The binder covered a stretch of β-strands on a SWIM-type domain-containing protein from Betaproteobacteria. This surface combined an exposed patch of isoleucine, valine and threonine side chains with an acidic loop and a short helix. Nothing was measured in a lab: the structures and the effect of each substitution were all computed.

Target sequence: METIQFSVQGSAAVPYEVTFIRDEDGLIAVCTCSAGTMGASCKHRVSIFEGNRADIVSANIEQVATVASWLSDSPIAACLDEITVAERELERAKKQVSAAKKRLGAVMAGKQ

Starting minibinder, 79 residues: SFARFLRRSFTRALHLRQSPSEADRRRALALARRGHAALKELLRRFPGGGLTREQRRFARVFAELFSIQIEKSEREMAQ

Co-folded model of the target and the binder:
Amino acid sequence: METIQFSVQGSAAVPYEVTFIRDEDGLIAVCTCSAGTMGASCKHRVSIFEGNRADIVSANIEQVATVASWLSDSPIAACLDEITVAERELERAKKQVSAAKKRLGAVMAGKQ
Amino acid sequence: SFARFLRRSFTRALHLRQSPSEADRRRALALARRGHAALKELLRRFPGGGLTREQRRFARVFAELFSIQIEKSEREMAQ
Repeated sequence: METIQFSVQGSAAVPYEVTFIRDEDGLIAVCTCSAGTMGASCKHRVSIFEGNRADIVSANIEQVATVASWLSDSPIAACLDEITVAERELERAKKQVSAAKKRLGAVMAGKQ
Repeated sequence: SFARFLRRSFTRALHLRQSPSEADRRRALALARRGHAALKELLRRFPGGGLTREQRRFARVFAELFSIQIEKSEREMAQ
């Protein structure tokens, strides 16, 4: 069992403790923030997986690279990839709506 | 649920450890020690069939989290 813990400054006055654990059954990430306590995803864990060091207030910032290396081939990586794909589709759909609204404006103004 | 209970128990102990009150920090250590001991006893009693694989994994994970908190508390009190 390999364990790395960060203190991460969030919205609360007291930093959140964000813990990453790798064992034979895989990778787990636990955060003491409200979302993490309720069993939901949170930006504090996702940001560290993405290599973001900005909000870390503990002395072990160099261990972000180690945690990122644990992500490879994990079910967490698959979920993060799924989110990335879904975000791309959302952005494409937003552009389609914007283009359609622009065309509508032109048509209503008497343009073809 | 089992995971939600563990997350809440750990978070409560952590908040007490971060208190400016020495009494609260001592209470946090006591809670973390009790949590760790209870999880170790649970894992000892149900080695193969009394817990689901997921429950056993969460018990091991939170026993480790309580152990880290105990180490931090003991280090801070030694200073």

From binder helix 1, Arg7 and Thr11 met target Thr37, while Phe10 and Leu14 lay against target Thr32. From helix 3, Arg53, Arg57 and Arg60 faced the target's acidic loop at Asp23 and Asp25, Val61 and Leu65 covered its hydrophobic Ile21, Ile28 and Val30, and Lys72 reached its Gln5 and Glu17. Each variant was made from, and compared with, the best design up to that point, called the parent sequence.

## L14M+K72L

For binding to the target, L14M+K72L was predicted to be harmful. In the parent sequence, Leu14 rested against target Glu17 and Thr32, and Lys72 formed a hydrogen bond with target Gln5 and a salt bridge with Glu17. The variant could not be placed reliably. Leucine can make neither polar bond, a plausible cause, although L14M may have contributed.

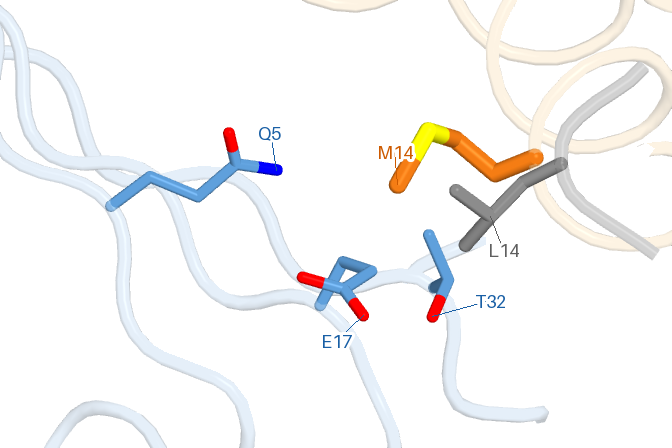
L14M near target Gln5, Glu17 and Thr32, with the old side chain gray, the new one orange and target residues blue. Each close-up shows one of several predicted models, with close polar atoms joined by dashes; the text goes by what most predictions agree on, which may be fewer bonds.

## R4A

The predicted affinity with R4A roughly equaled that of the parent sequence, which was retained. Arg4, in binder helix 1, only grazed target Thr37 and Met38, and alanine made no lasting contact, so there was apparently little to lose.

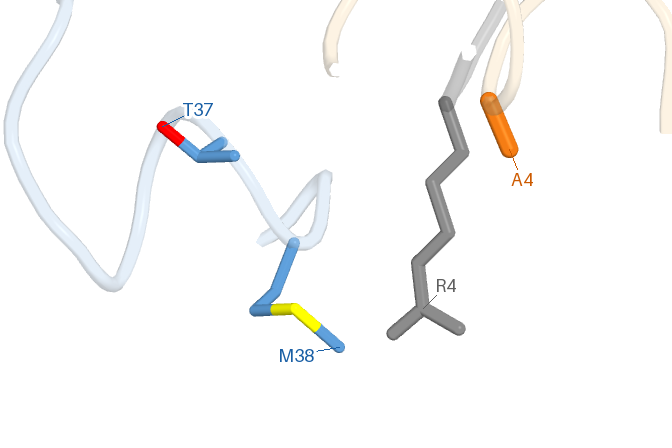
R4A beside target Thr37 and Met38.

## R60Y+E64L

The R60Y+E64L variant's modelled binding was weaker than the parent's. In binder helix 3, Arg60 had formed a salt bridge with target Asp25, and Glu64 had leaned on target Met1. No dependable complex emerged. Losing a positive charge beside the acidic loop may have mattered, but neither substitution was tested alone.

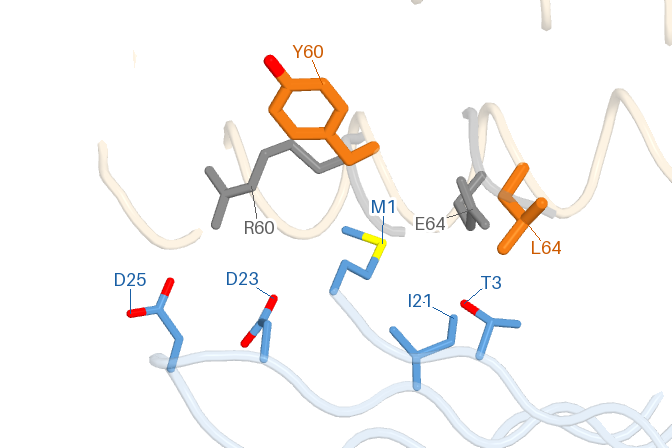
R60Y+E64L with target Met1, Asp23 and Asp25.

## R57P+I68L

R57P+I68L was harmful to predicted binding. Binder Arg57 had paired with target Asp23 and hydrogen-bonded to the backbone of Asp25 and Gly26, while binder Ile68 touched target Thr3. The variant's placement was uncertain. Proline lacks arginine's charge and hydrogen-bond donors and tends to break helices, making it the likelier cause.

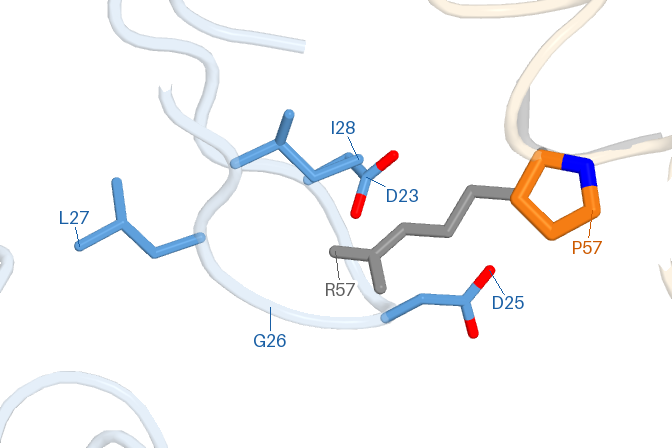
R57P laid onto the parent's pose, near target Asp23, Asp25 and Gly26.

## R57I+E64Y

The computed affinity with R57I+E64Y trailed that of the parent sequence, and no clear binding mode appeared. Isoleucine might cover target Ile28 as binder Arg57 had, but could not replace its polar bonds to the acidic loop. The bulky Tyr64, replacing the glutamate beside target Met1, may have added to the loss.

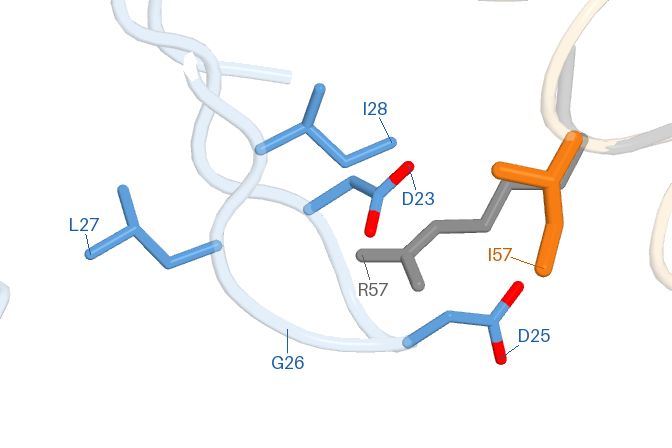
R57I overlaid on the parent's pose, with target Asp23, Asp25 and Ile28.

## R7I+T11V

The R7I+T11V variant was predicted to bind on par with the parent sequence and was not kept. In binder helix 1, Arg7 had lain against target Thr37 and Gly39, whereas Ile7 only brushed Thr37. Val11 traded threonine's hydrogen bond to target Thr37 for contact with Thr32. That packing may have offset the losses, which included binder Arg57's hydrogen bond to the target Asp25 backbone and Leu65's contact with target Val30.

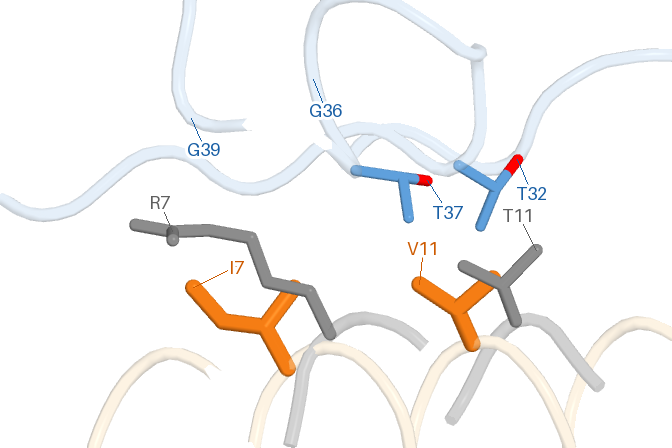
R7I+T11V facing target Thr32, Thr37 and Gly39.

## E64Y+L65F+K72Y

For modelled binding, E64Y+L65F+K72Y was detrimental. Binder Glu64 had touched target Met1, Leu65 had sat among target Thr19, Ile21 and Val30, and Lys72 had bonded to target Gln5 and Glu17. With aromatic rings at all three positions, the binder found no convincing placement. Crowding or the loss of lysine's charge could explain this.

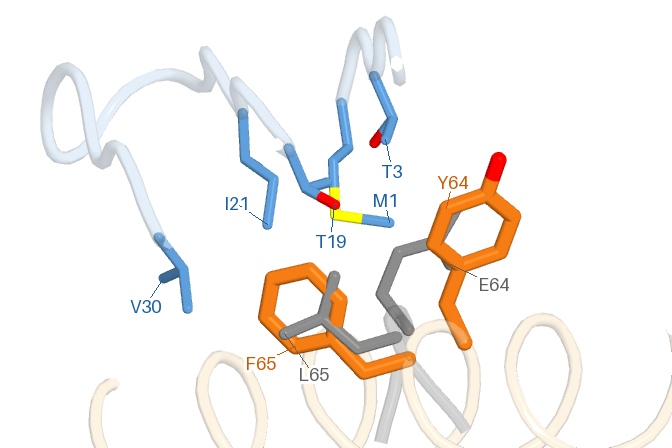
E64Y+L65F with target Met1, Thr19, Ile21 and Val30.

## R8I+F58L

The predicted affinity conferred by R8I+F58L exceeded the parent's, and this variant became the parent sequence. Binder position 8 in helix 1 only skimmed target Thr37 before and after, and position 58 in helix 3 never held a stable contact, so direct contacts did not explain the gain. Elsewhere, binder Arg7 and Gln18 gained hydrogen bonds to the backbone of target Thr37 and Pro15, respectively, suggesting an indirect effect on how helix 1 sat.

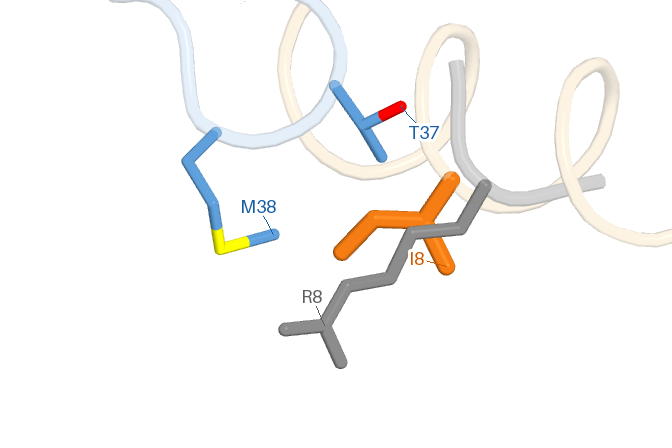
R8I next to target Thr37 and Met38.

## A3R+L31I+V61I

The A3R+L31I+V61I variant was expected to bind more weakly than the parent sequence. Binder positions 3 (helix 1) and 31 (helix 2) made no persistent target contact in either form. Ile61 reached target Ile28 as well as the Ile21 that valine had touched. However, the binder lost Phe10's contact with target Thr32, Thr11's hydrogen bond to Thr37 and Arg60's salt bridge to Asp25. These losses probably outweighed the added packing, but could not be traced to one substitution.

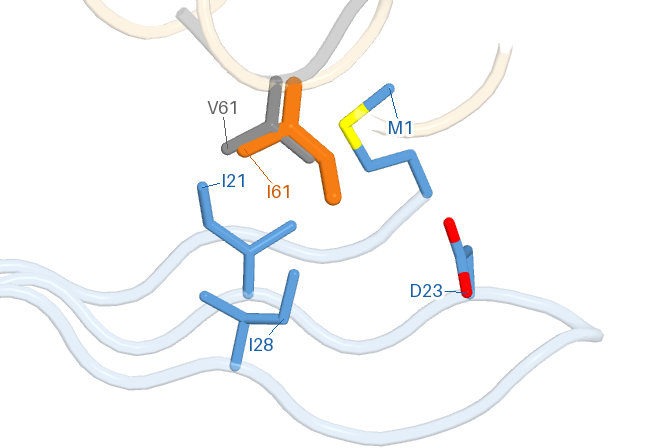
V61I against target Ile21 and Ile28.

## T11Q

T11Q was computed to be harmful to binding. Binder Gln11 still touched target Thr37 but lacked threonine's hydrogen bond to it. Further along helix 1, Leu14 lost contact with target Glu17, and Gln18 lost its bond to target Pro15. The longer side chain seemed to fit poorly at such close range.

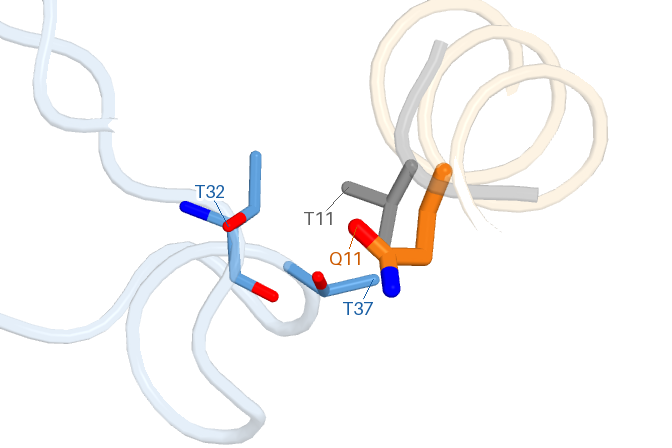
T11Q with target Thr32 and Thr37.

## R7Q

The modelled affinity with R7Q fell short of the parent's. Binder Arg7 had hydrogen-bonded to the backbone of target Thr37 and touched Gly39. Gln7 instead bonded to the backbone of target Cys31 and lay against Gly36 and Thr37. Arginine's reach may have suited this parent better, although the neutral R7I+T11V result argued against a strict need for it.

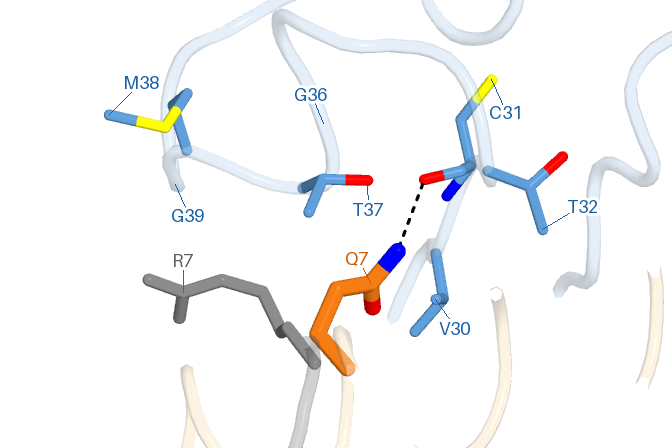
R7Q among target Cys31, Gly36, Thr37 and Gly39.

## V61N+E64K+K72E

The V61N+E64K+K72E variant's predicted binding was far weaker than the parent's, with no reliable arrangement on the target. Asn61 put a polar amide where valine had covered target Ile21, Lys64 reversed the charge beside target Met1, and Glu72 turned the salt-bridge partner of target Glu17 into a like charge. Any of these could have contributed.

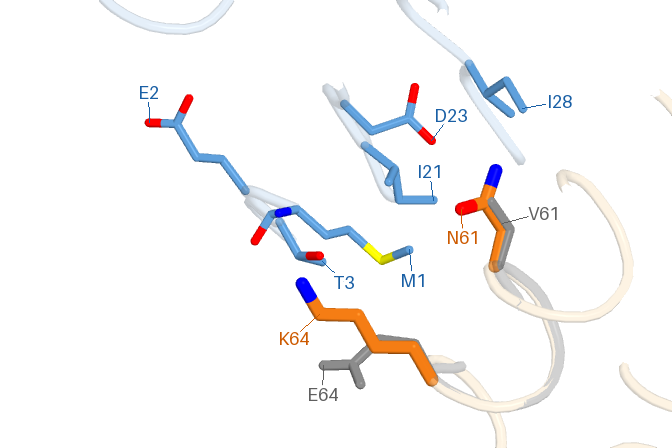
V61N+E64K superimposed on the parent's pose, near target Met1, Ile21 and Ile28.

## R57H+R60V

For binding to the target, R57H+R60V was predicted to be very harmful. The binder arginines had formed salt bridges with target Asp23 and Asp25, and without them its position was unresolved. Histidine is shorter and mostly neutral, and valine is nonpolar, so neither was likely to satisfy the acidic loop.

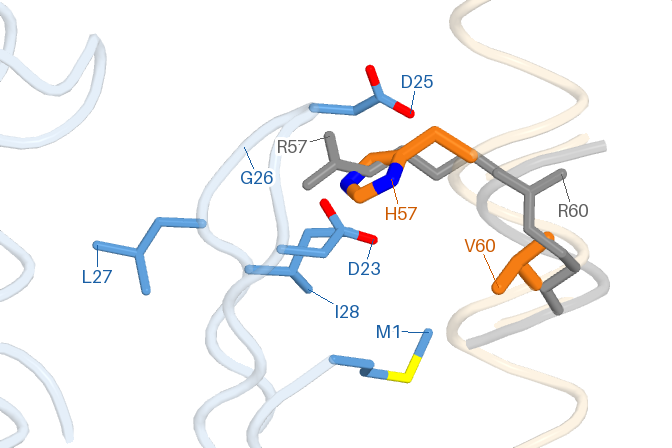
R57H+R60V at target Asp23, Asp25 and Gly26.

## R57N

The computed affinity with R57N trailed the parent's by a wide margin, and no trustworthy complex formed. This substitution isolated binder Arg57, which had paired with target Asp23, bonded to the Gly26 backbone and lain along Asp25 and Ile28. Asparagine is polar but short and uncharged, suggesting that the loop required arginine's length, charge or both.

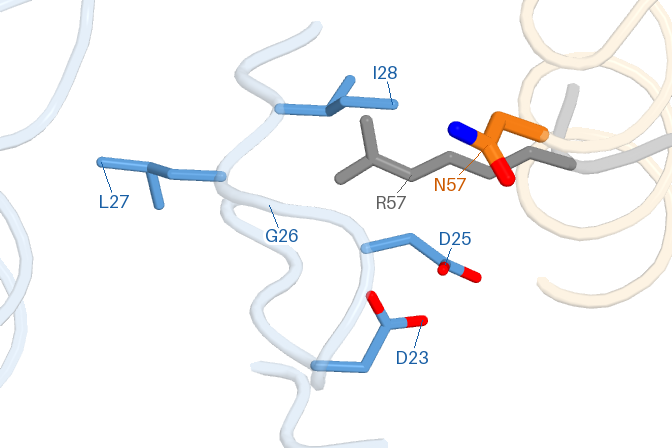
R57N with target Asp23, Asp25, Gly26 and Ile28.

## F10Y+L65N

The F10Y+L65N variant's modelled binding was stronger than the parent's, and both substitutions were carried forward. Binder Tyr10 rested on target Val30, whereas phenylalanine had met Thr32. Asn65 exchanged leucine's contacts with target Thr19 and Val30 for a hydrogen bond to Thr3 and contact with Ile21.

The binder also shifted. Its Arg4 bonded to the target Met38 backbone and its His15 and Gln18 engaged target Thr32, while Arg7 and Thr11 lost their hydrogen bonds to target Thr37. The gain may have come from this reseating, and neither substitution could be credited alone.

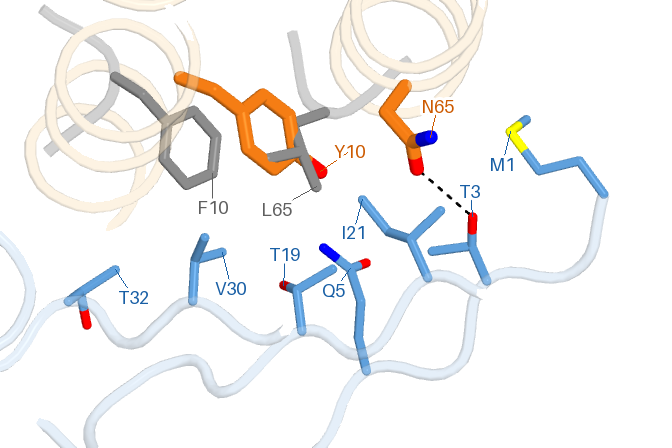
F10Y+L65N with target Thr3, Ile21, Val30 and Thr32.

## T11Y+K72R

T11Y+K72R was severely harmful to predicted binding. In the parent sequence, Thr11 touched target Thr37 and Lys72 hydrogen-bonded to target Gln5, but the variant had no well-defined placement. Since arginine preserves the charge, tyrosine's bulk was the likelier problem. That reading fitted position 11 tolerating valine but not glutamine, though K72R could not be excluded.

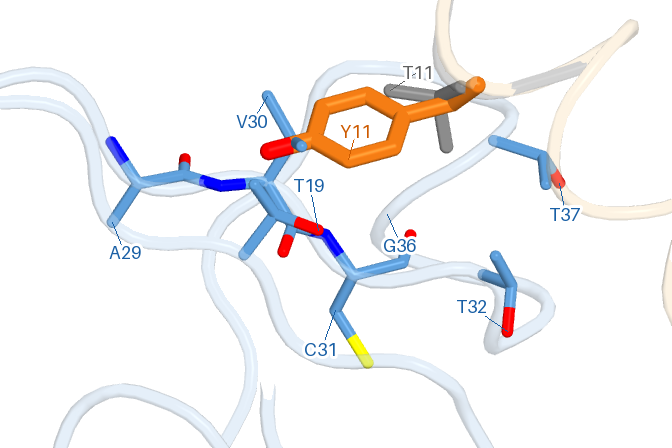
T11Y laid onto the parent's pose, near target Val30, Thr32 and Thr37.

## L14V

The predicted affinity conferred by L14V exceeded that of the parent sequence, which this variant replaced. Binder Leu14 had made only glancing contact with target Gln5, Thr19, Val30 and Thr32, whereas Val14 settled against Glu17 and Thr32. The binder moved again: Arg7 regained its bond to the target Thr37 backbone, while the recently acquired contacts of Arg4, His15 and Gln18 disappeared. The smaller side chain may have let helix 1 sit more snugly.

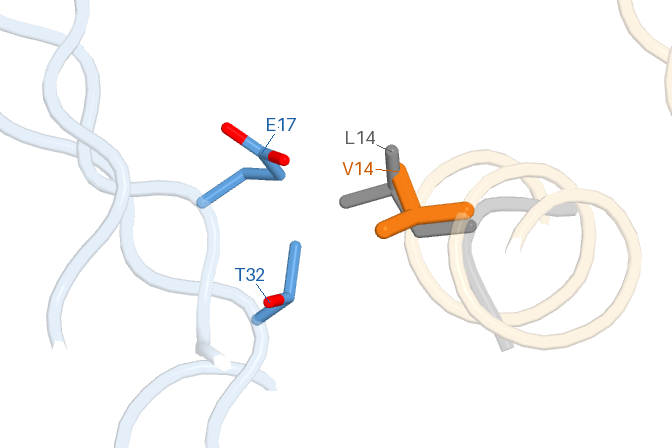
L14V with target Glu17 and Thr32, the old binder laid onto the new pose.

## V61I+N65L+Q69E

The V61I+N65L+Q69E variant was predicted to bind more strongly than the parent sequence and was kept. In binder helix 3, Ile61 covered target Ile21 and Ile28 as valine had. The restored Leu65 touched target Thr19 and Val30, where asparagine had by then reached only Thr19. Glu69 brushed target Glu17, whereas glutamine had made no steady contact. Fuller hydrophobic coverage was a plausible explanation, but V61I had also appeared in a losing variant and Asn65 in a winning one, so context probably mattered.

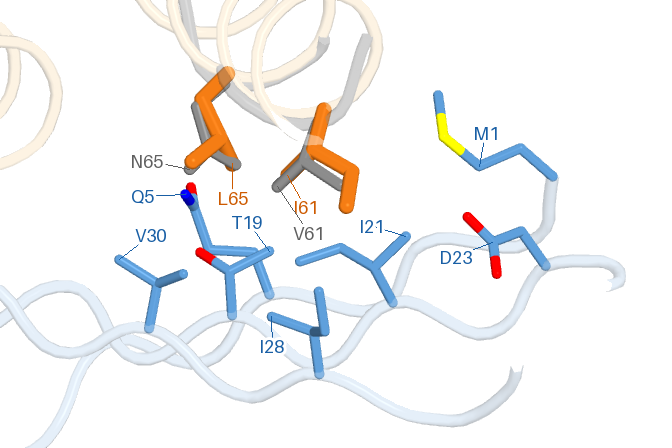
V61I+N65L over target Thr19, Ile21, Ile28 and Val30.

## The resulting design and the target's preferences

The last variant was the best overall, with a confidently modelled interface and far better predicted binding than the start. It carried R8I+F10Y+L14V+F58L+V61I+Q69E.

Final sequence: SFARFLRISYTRAVHLRQSPSEADRRRALALARRGHAALKELLRRFPGGGLTREQRRLARIFAELFSIEIEKSEREMAQ

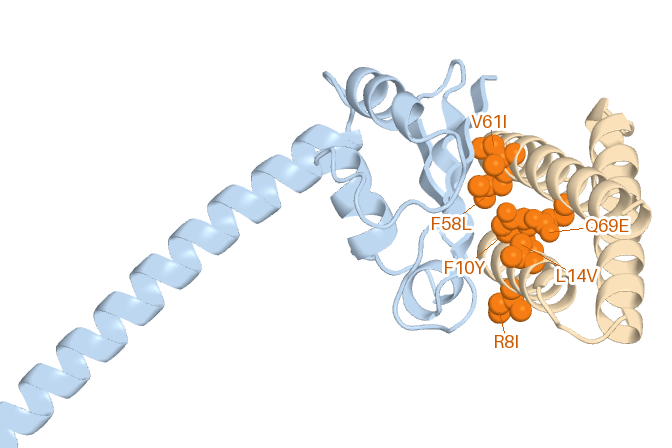
The final complex, with the target pale blue, the binder pale orange and side chains that differ from the start as orange spheres.

On binder helix 3, the predictions most clearly favored arginine at position 57, able to reach both target Asp23 and the Gly26 backbone, accompanied by Arg53 at target Asp25. Replacing binder Arg60 fared poorly only in combinations, and its salt bridge was absent from the final interface. The best arrangement placed aliphatic Ile61 and Leu65, with Phe62, over the target's hydrophobic patch. It also kept Glu64 beside target Met1 and Lys72 at target Gln5 and Glu17, though neither was varied alone.

On binder helix 1, the predictions favored Arg7 at the target Thr37 backbone and compact, β-branched Thr11 and Val14 around target Thr32. Binder Tyr10 supplied a ring over target Val30 and Thr32 and a hydrogen bond to Gln5. Binder His15, Arg17 and Gln18 added polar bonds to target Thr32, Glu17 and Pro15, respectively.

The predictions disfavored removing positive charge opposite the acidic loop, placing long or bulky side chains at binder position 11, and using glutamine at position 7. On the weaker evidence of combined substitutions, they also disfavored a polar residue at 61, aromatic rings at 64 and 65, and a neutral or acidic residue at 72.